# Fitting a nanobody to a bacterial lysozyme inhibitor

The site on this lysozyme inhibitor from Betaproteobacteria poses a mixed chemical problem. Its strands offer greasy side chains and backbone groups available for hydrogen bonding, while acids and bases sit close together around them. A binder has to cover the nonpolar surface, satisfy any polar groups it buries and find its way among charges of both signs.

The target: MLRIATLLLLCSLPALGNELFIGTVSRHGTQLVLTRCDAAKNRYLLVDAEGSRQPVLPSLLNAGLDPQRPTYLALFAKYDARHGRDYLIVSAVKHLEQGRSCHLPD

The starting nanobody: QVKLEESGGGLVQAGGSLRLSCAASERTSSRGSSAWFRQAPGAEREFVAVILAYEGETYYADSVKGRFTISRDNAKVTVYLQMNNLKREDTAVYFCAVSTSYDVVSGRSGYAYWGQGTQVTVSS

Folding the sequences together gives this model.
């Protein structure tokens, strides 16, 4: 019986955040990317928590996002940097609005 | 350069109300979003509420929605948190924070200025 791999799976669920992120969201195949509403325009890959029973991303993927218009998104998430990528582990969508941007000049 | 000062904390019985205030030292620094965070002993600082500078739009943590109201008096450069129907779980140090840009609401790292905090204690 291989005991080590099972124990590792049980030990490392991260605490999910209560931090608010606001940006514009775009779809790239099966990936969703949030671009922050600031001059730096940092980008985050959106994911659900691993093993979530109430995943958020399927409804976003099926929302019919229009690539020709900005889509405003406010969400609760925890930031996570891994594998050379910036992720947001989404716990809730607070607001979604097609045709709305949050970027100002400068 | 910008200093934030919270006031209005204290001891209150469960079900009661408090109003927190956050005064900023400079009007020009209020172009960013203003937020309240809280930290209970042994916990991480958590988001409570935000009012966006540009449009005045508000967002709340689910744990306080419907009980807390964030507002702003631009003439006094003051941000308020009205806390109603307080619960023991609301016991924490409350911090106000201001971002440097209206469109930078990206977790705690998006806020450049922080107050020293005010204690709220809810007794049952």
């Amino acid at each position: 019986m291989l005991r080590i791999a099972t124990l590792l799976l049980l030990c490392s669920l991260p605490a999910l955040g209560n931090e608010l992120f606001i940006g514009t969201v775009s779809r790239h195949g099966t990936q969703l990317v949030l671009t922050r509403c600031d001059a730096a325009k940092n980008r985050y890959l959106l994911v659900d928590a691993e093993g979530s029973r109430q995943p958020v991303l399927p409804s976003l993927l099926n929302a019919g996002l229009d690539p020709q218009r900005p889509t405003y998104l406010a969400l609760f998430a925890k930031y996570d940097a891994r594998h050379g990528r910036d992720y947001l582990i989404v716990s809730a969508v607070k607001h979604l609005e097609q045709g709305r941007s949050c970027h100002l000049p400068d | 350069q910008v200093k934030l000062e919270e006031s209005g904390g204290g001891l209150v019985q469960a079900g009661g109300s408090l109003r927190l205030s956050c005064a900023a030292s400079e009007r020009t620094s209020s172009r960013g979003s203003s937020a309240w965070f809280r930290q209970a002993p042994g916990a991480e600082r958590e988001f409570v509420a935000v009012i966006l500078a540009y449009e005045g739009e508000t967002y709340y943590a689910d744990s306080v929605k419907g009980r807390f109201t964030i507002s702003r008096d631009n003439a006094k450069v003051t941000v308020y948190l009205q806390m109603n129907n307080l619960k023991r779980e609301d016991t924490a140090v409350y911090f106000c924070a201001v971002s440097t840009s209206y469109d930078v609401v990206s977790g705690r790292s998006g806020y450049a200025y922080w107050g020293q905090g005010t204690q709220v204690t809810v007794s049952s």

Residues are numbered sequentially along each chain, without an antibody numbering scheme. All structures and binding effects here are computed, and none is measured in a lab.

At the outset, the nanobody's CDR3 loop runs along the target's E19 to I22 stretch, while CDR2 and the framework cover neighboring hydrophobic residues and reach the target's K94 and R100. Each design makes one swap in the current lead, the best sequence so far, and is compared with it.

Design 1. L52I changes a CDR2 leucine that rests against the target's I22. As a result of the swap, predicted affinity decreases. The variant has no reliable docked position, so its contacts can't be read. Isoleucine is just as greasy as leucine but branches closer to the backbone, which suggests that shape matters here.

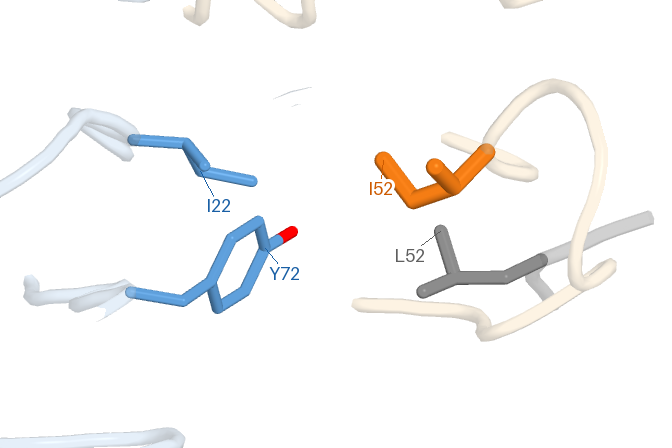
L52I beside the target's I22 and Y72, with the old side chain in gray, the new one in orange and target residues in blue. Only one of the repeated predictions is pictured each time, with dashes for its possible hydrogen bonds; only those that persist from model to model count as bonds in the text.

Design 2. D103N removes the charge from a CDR3 aspartate that only grazes the target's C37, C102, H103 and L104. The computed verdict is a binder likely on par with the current lead. Asparagine brushes most of the same residues, though the binder's Y102 loses touch with the target's L104. A side chain this loosely engaged probably has little to lose. The aspartate stays.

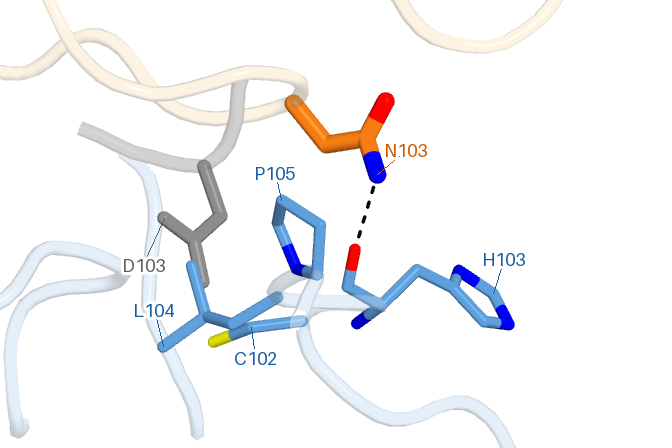
D103N near the target's C102, H103, L104 and P105, with the old binder laid onto the new pose.

Design 3. G107L adds a side chain to a CDR3 glycine whose backbone hydrogen-bonds to the backbone of the target's L20. This variant is expected to lose affinity. The model finds no convincing placement for it. Backbone pairing brings two chains very close, and leucine may either crowd the target or disfavor a bend that glycine makes easily.

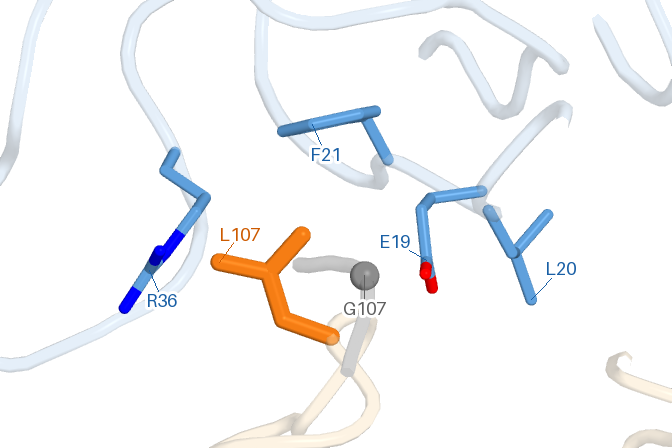
G107L with the target's E19, L20, F21 and R36.

Design 4. The binder is altered by R108T, at a CDR3 arginine that lies against the target's E19, forms a salt bridge with it and adds a hydrogen bond from its own backbone. The modelled grip loosens. Threonine keeps no lasting contact with the target, presumably because a short, neutral side chain can replace neither the reach nor the charge.

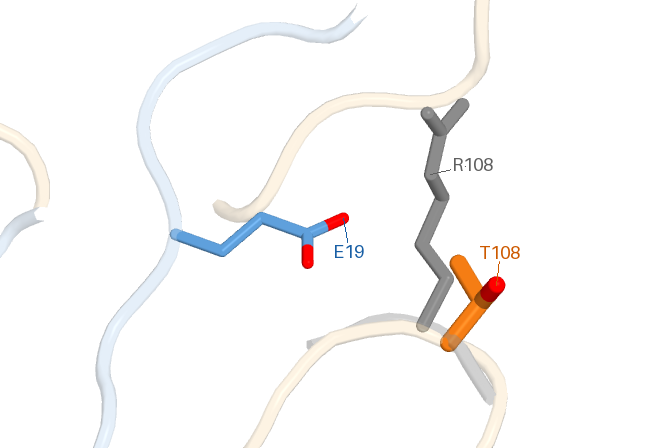
R108T and the target's E19.

Design 5. Y54R replaces a CDR2 tyrosine that has no consistent contact with the target. What it produces is essentially unaltered predicted binding. The arginine leans on the target's L104, but a flexible, charged side chain touching a leucine is probably worth little. The starting sequence remains the current lead.

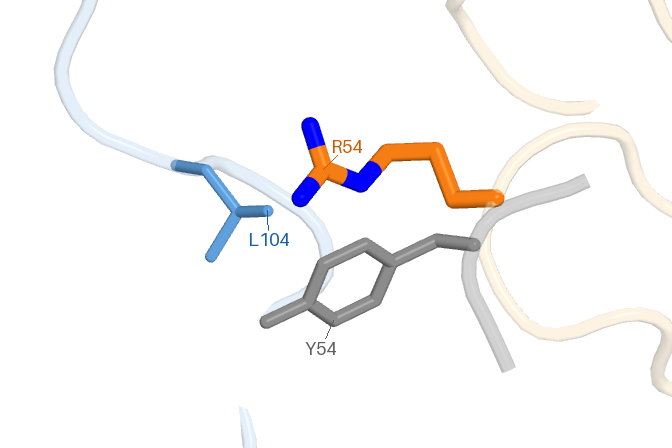
Y54R and the target's L104.

Design 6. L52Y puts an aromatic ring in place of the CDR2 leucine that meets the target's I22. Predicted affinity falls sharply, and no trustworthy complex emerges. With both isoleucine and tyrosine faring worse, the likely reading is a snug space that suits leucine's particular size and branching.

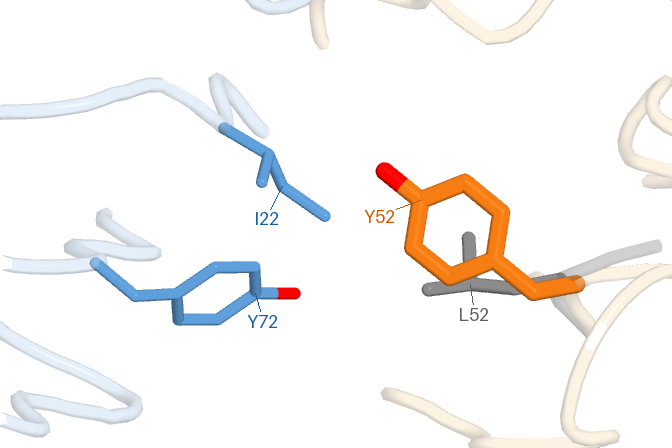
L52Y by the target's I22 and Y72, with the variant laid onto the earlier design's pose.

Design 7. V104D puts an acid at a CDR3 position where valine just skims the target's R36, C37 and D38. The result is a binder likely far tighter than the current lead. The aspartate forms a salt bridge with R36 and settles against C37 and D38, despite sharing D38's charge. Its neighbors engage too: the binder's S101 meets the target's P105, and the binder's Y102 and D103 meet the target's H103, the latter through a hydrogen bond to its backbone. The gain may therefore come from seating this whole stretch of loop. V104D is carried forward.

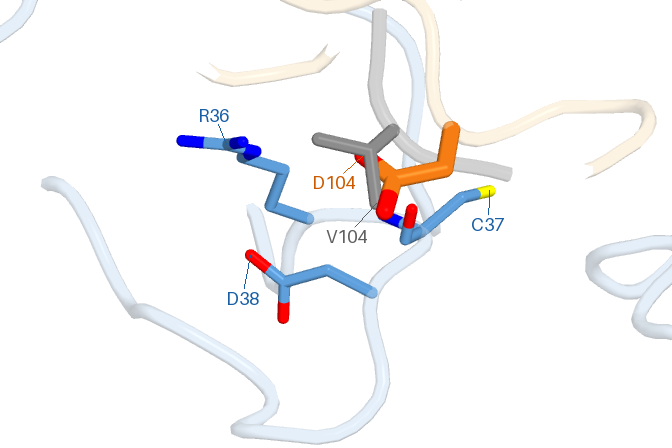
V104D with the target's R36, C37 and D38.

Design 8. D103N returns in the new lead, where the binder's D103 sits against the target's C37, Y72 and H103 and hydrogen-bonds to the last two. This time the variant is predicted to lose affinity. Asparagine makes only glancing contact with the target's C37 and C102, and the binder's S101 leaves the target's P105. Trading an oxygen that accepts hydrogen bonds for a donor group apparently matters once the residue has bonds to keep, which it lacked in design 2.

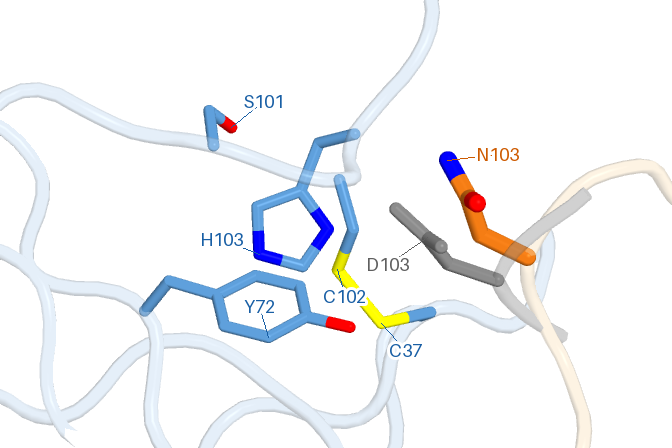
D103N among the target's C37, Y72, S101, C102 and H103.

Design 9. The next swap is D104I, at the CDR3 aspartate that pairs with the target's R36 and lies along C37 and D38. The computed hold on the target weakens. Isoleucine retains only the D38 contact, although the binder's R108 gains some packing against the target's E19. Like the original valine, it is nonpolar and branched near the backbone, and seems a poorer match for this charged patch.

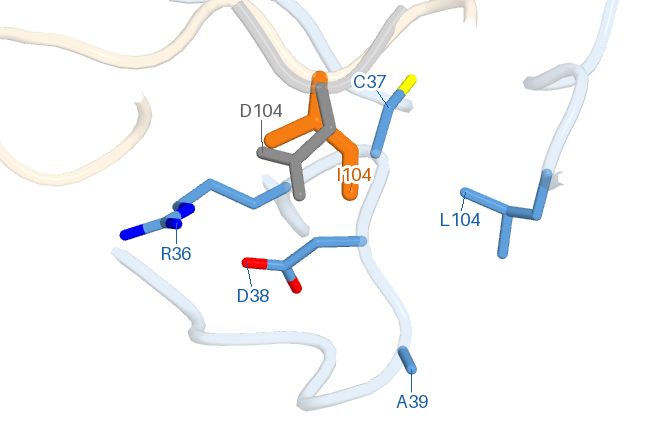
D104I with the target's R36, C37, D38, A39 and L104.

Design 10. S106R enlarges a CDR3 serine that nestles against the target's F21 and R36 and hydrogen-bonds to the backbone of I22. What this produces is much weaker predicted binding. The model cannot settle on a bound arrangement. Arginine plausibly needs more room than the spot offers, and it cannot reproduce a short hydroxyl's bonding geometry.

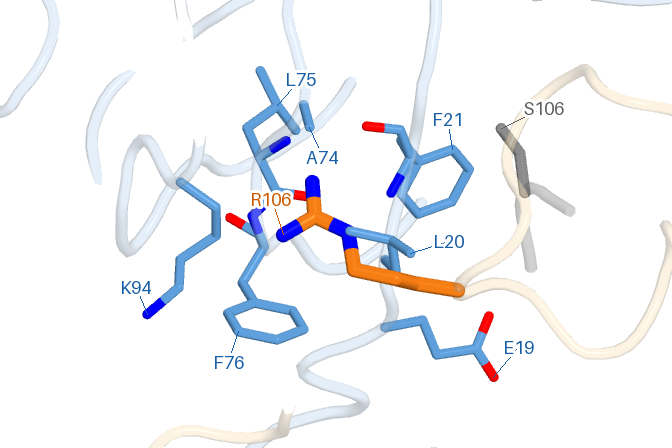
S106R amid the target's E19, L20, F21, A74, L75, F76 and K94, with the variant laid onto the earlier design's pose.

Design 11. G110R replaces a CDR3 glycine that makes only fleeting contact with the target's R36. As a result, predicted affinity increases. The new arginine sits near R36, a like charge, while the binder's D104 loses its salt bridge to R36 and the binder's S109 loses a hydrogen bond to it. These contacts don't explain the gain, though they suggest that the D104 salt bridge is dispensable. The current lead now carries V104D + G110R.

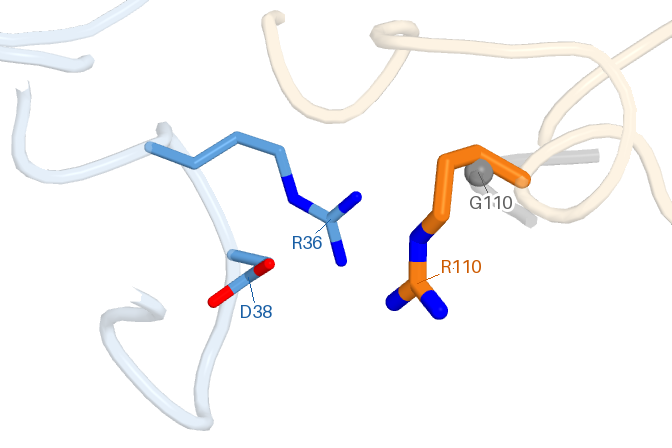
G110R near the target's R36 and D38.

Design 12. Y102H shrinks a CDR3 ring that lies across the target's H103 and L104. The prediction is a binder far looser than the current lead. Histidine still touches H103 but exchanges L104 for P105, and the binder's R31, in CDR1, loses its own contact with P105. The smaller, more polar ring is probably a poor cover for the target's leucine.

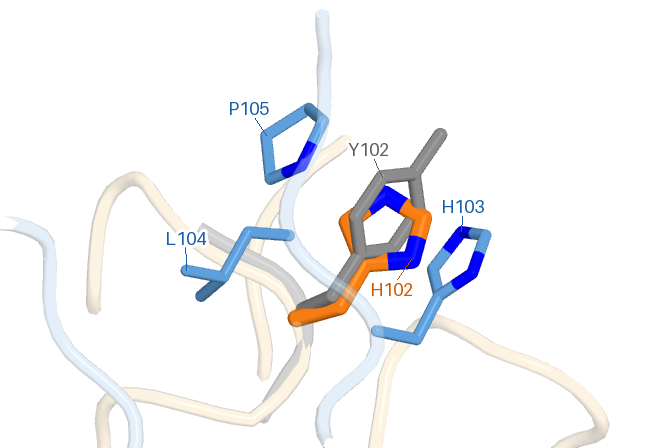
Y102H with the target's H103, L104 and P105.

Design 13. Y54R comes up again, now that this CDR2 tyrosine rests on the target's H103. The variant is expected to lose a great deal of affinity. Arginine finds no stable partner, and the binder's R31 and Y102 come away from the target's P105 and L104, respectively. The tyrosine was idle in design 5, but here it appears to help hold the target's C-terminal loop in place.

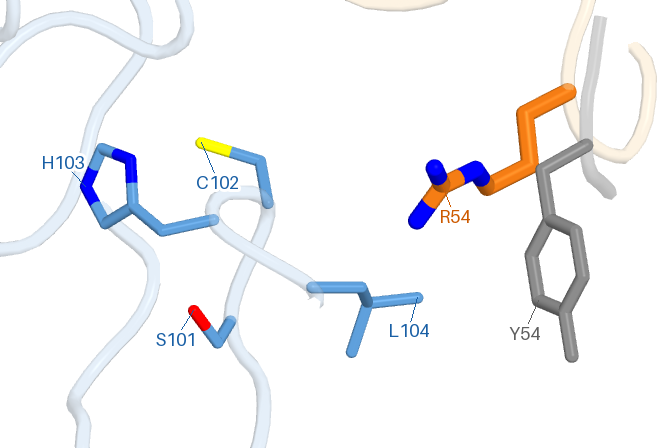
Y54R beside the target's S101, C102, H103 and L104.

Design 14. The binder is altered by D104R, reversing the charge of the CDR3 residue that lies against the target's C37 and D38. Its predicted grip is greatly loosened. Pairing with D38 looks attractive on paper, yet no dependable pose appears. Arginine may be too long for the space, and it adds positive charge near the target's R36 and the binder's R110.

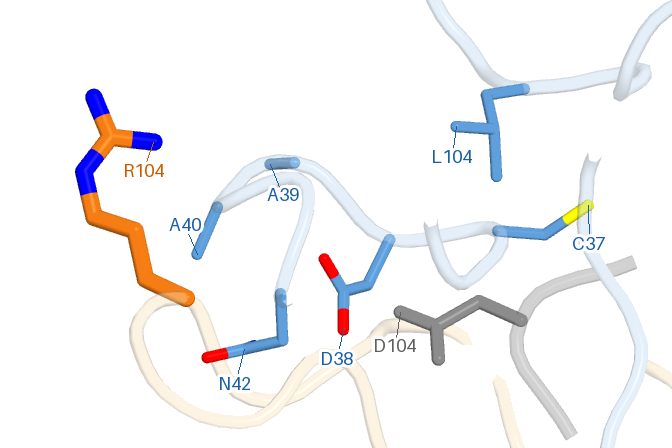
D104R with the target's C37, D38, A39, A40, N42 and L104, the variant laid onto the earlier design's pose.

Design 15. Y59V trims a CDR2 tyrosine that spreads over the target's L20, I22, A74, K94 and H95. What follows is far weaker modelled binding, with the position of the nanobody left uncertain. Valine is hydrophobic, but it is probably much too short to span the surface that the ring covers.

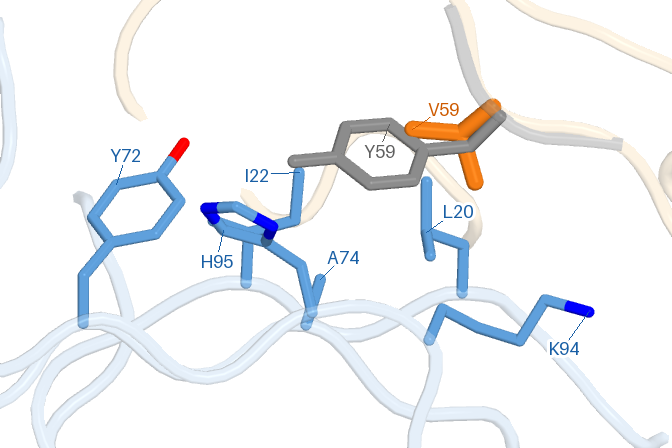
Y59V over the target's L20, I22, Y72, A74, K94 and H95, with the variant laid onto the earlier design's pose.

Design 16. S106G strips the side chain from the CDR3 serine that touches the target's F21 and R36 and bonds to the I22 backbone. Computed affinity drops steeply. Glycine merely brushes the target's E19, L20 and R36. The binder's R110 gains contact with R36 and a salt bridge to the target's D38, but the binder's R31, F47 and D103 all give up interactions. Losses so widespread suggest that the serine positions the loop.

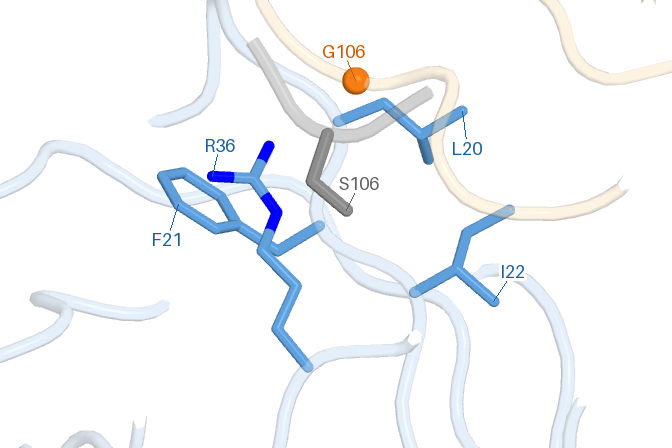
S106G with the target's L20, F21, I22 and R36.

Design 17. D103S shortens the CDR3 aspartate that fits against the target's C37 and hydrogen-bonds to its Y72 and H103. This binder is likely far looser than the current lead. Serine hardly reaches C37, and the binder's R31 and S101 both leave the target's P105. The binder's D104 regains its salt bridge with the target's R36, and R110 leans on that residue, without making up the loss. As with asparagine in design 8, polarity alone seems no substitute for a seated carboxylate.

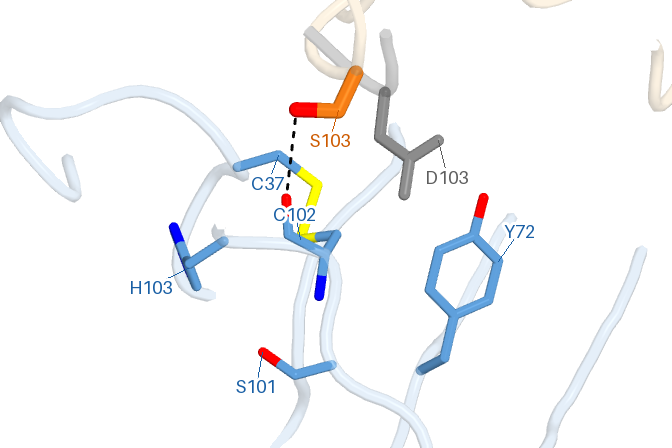
D103S among the target's C37, Y72, S101, C102 and H103.

Design 18. S106F sets a phenyl ring where the CDR3 serine meets the target's F21, R36 and I22 backbone. The variant is predicted to lose much of its affinity. No credible complex forms in the model. Although F21 might seem a natural partner, the ring probably doesn't fit, and it has no hydroxyl to offer the backbone.

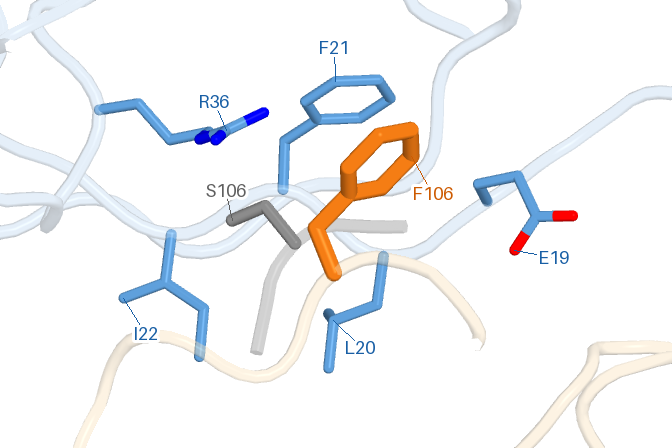
S106F with the target's E19, L20, F21, I22 and R36.

Design 19. S106T adds a methyl group to the same serine, next to the target's F21, R36 and I22. The modelled grip becomes far looser. Threonine touches the target's E19 and F21, and its hydrogen bond goes to the backbone of L20 instead of I22. The binder's D104 recovers its salt bridge to R36, but R31 and S101 lose the target's P105, and the binder's D103 loses its backbone pairing with the target's H103. Even this little extra bulk seems to shift the loop.

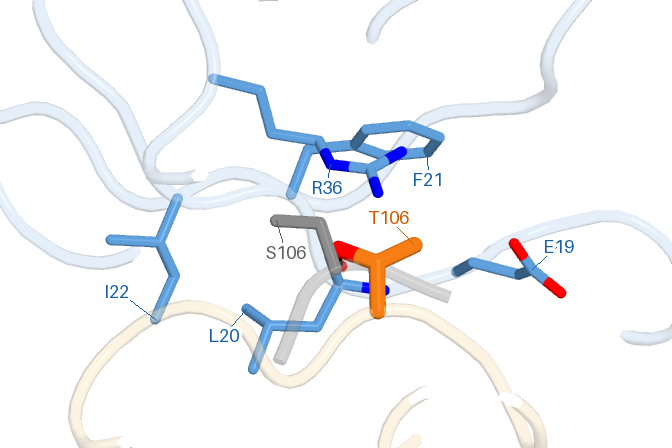
S106T with the target's E19, L20, F21, I22 and R36.

The best design overall is design 11, V104D + G110R, which has a confidently modelled interface and is predicted to bind far more tightly than the start.

Its sequence: QVKLEESGGGLVQAGGSLRLSCAASERTSSRGSSAWFRQAPGAEREFVAVILAYEGETYYADSVKGRFTISRDNAKVTVYLQMNNLKREDTAVYFCAVSTSYDDVSGRSRYAYWGQGTQVTVSS

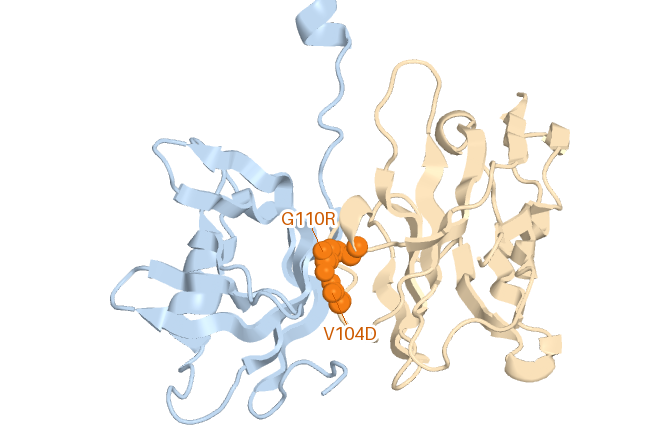
The whole final complex, with the target in pale blue, the binder in pale orange and the side chains changed by V104D + G110R as orange spheres.

So what does this target want from a binder? Along its E19 to I22 strand, the predictions favor a close fit from CDR3: serine at 106 to hydrogen-bond to the backbone, glycine at 107 for backbone pairing, and arginine at 108 to meet the target's E19. On the hydrophobic face around the target's L20 and I22, they favor leucine at binder position 52 and a broad tyrosine ring at 59.

At the target's C-terminal loop, the predictions favor the binder's Y54 and Y102 against H103 and L104, with the binder's D103 bonded to the target's Y72 and H103. Aspartate is the best of the residues tried at binder position 104, beside the target's C37 and D38. Arginine is preferred to glycine at 110, for reasons that remain unclear.

They disfavor resizing the binder's S106 in either direction, adding bulk at 107, reshaping L52, shrinking the rings at 59 and 102, and putting a greasy or basic residue at 104. They also caution against judging a design by one salt bridge, or assuming a tolerated swap stays tolerated: D103N and Y54R are neutral at first, then are predicted to cost affinity once those positions engage the target.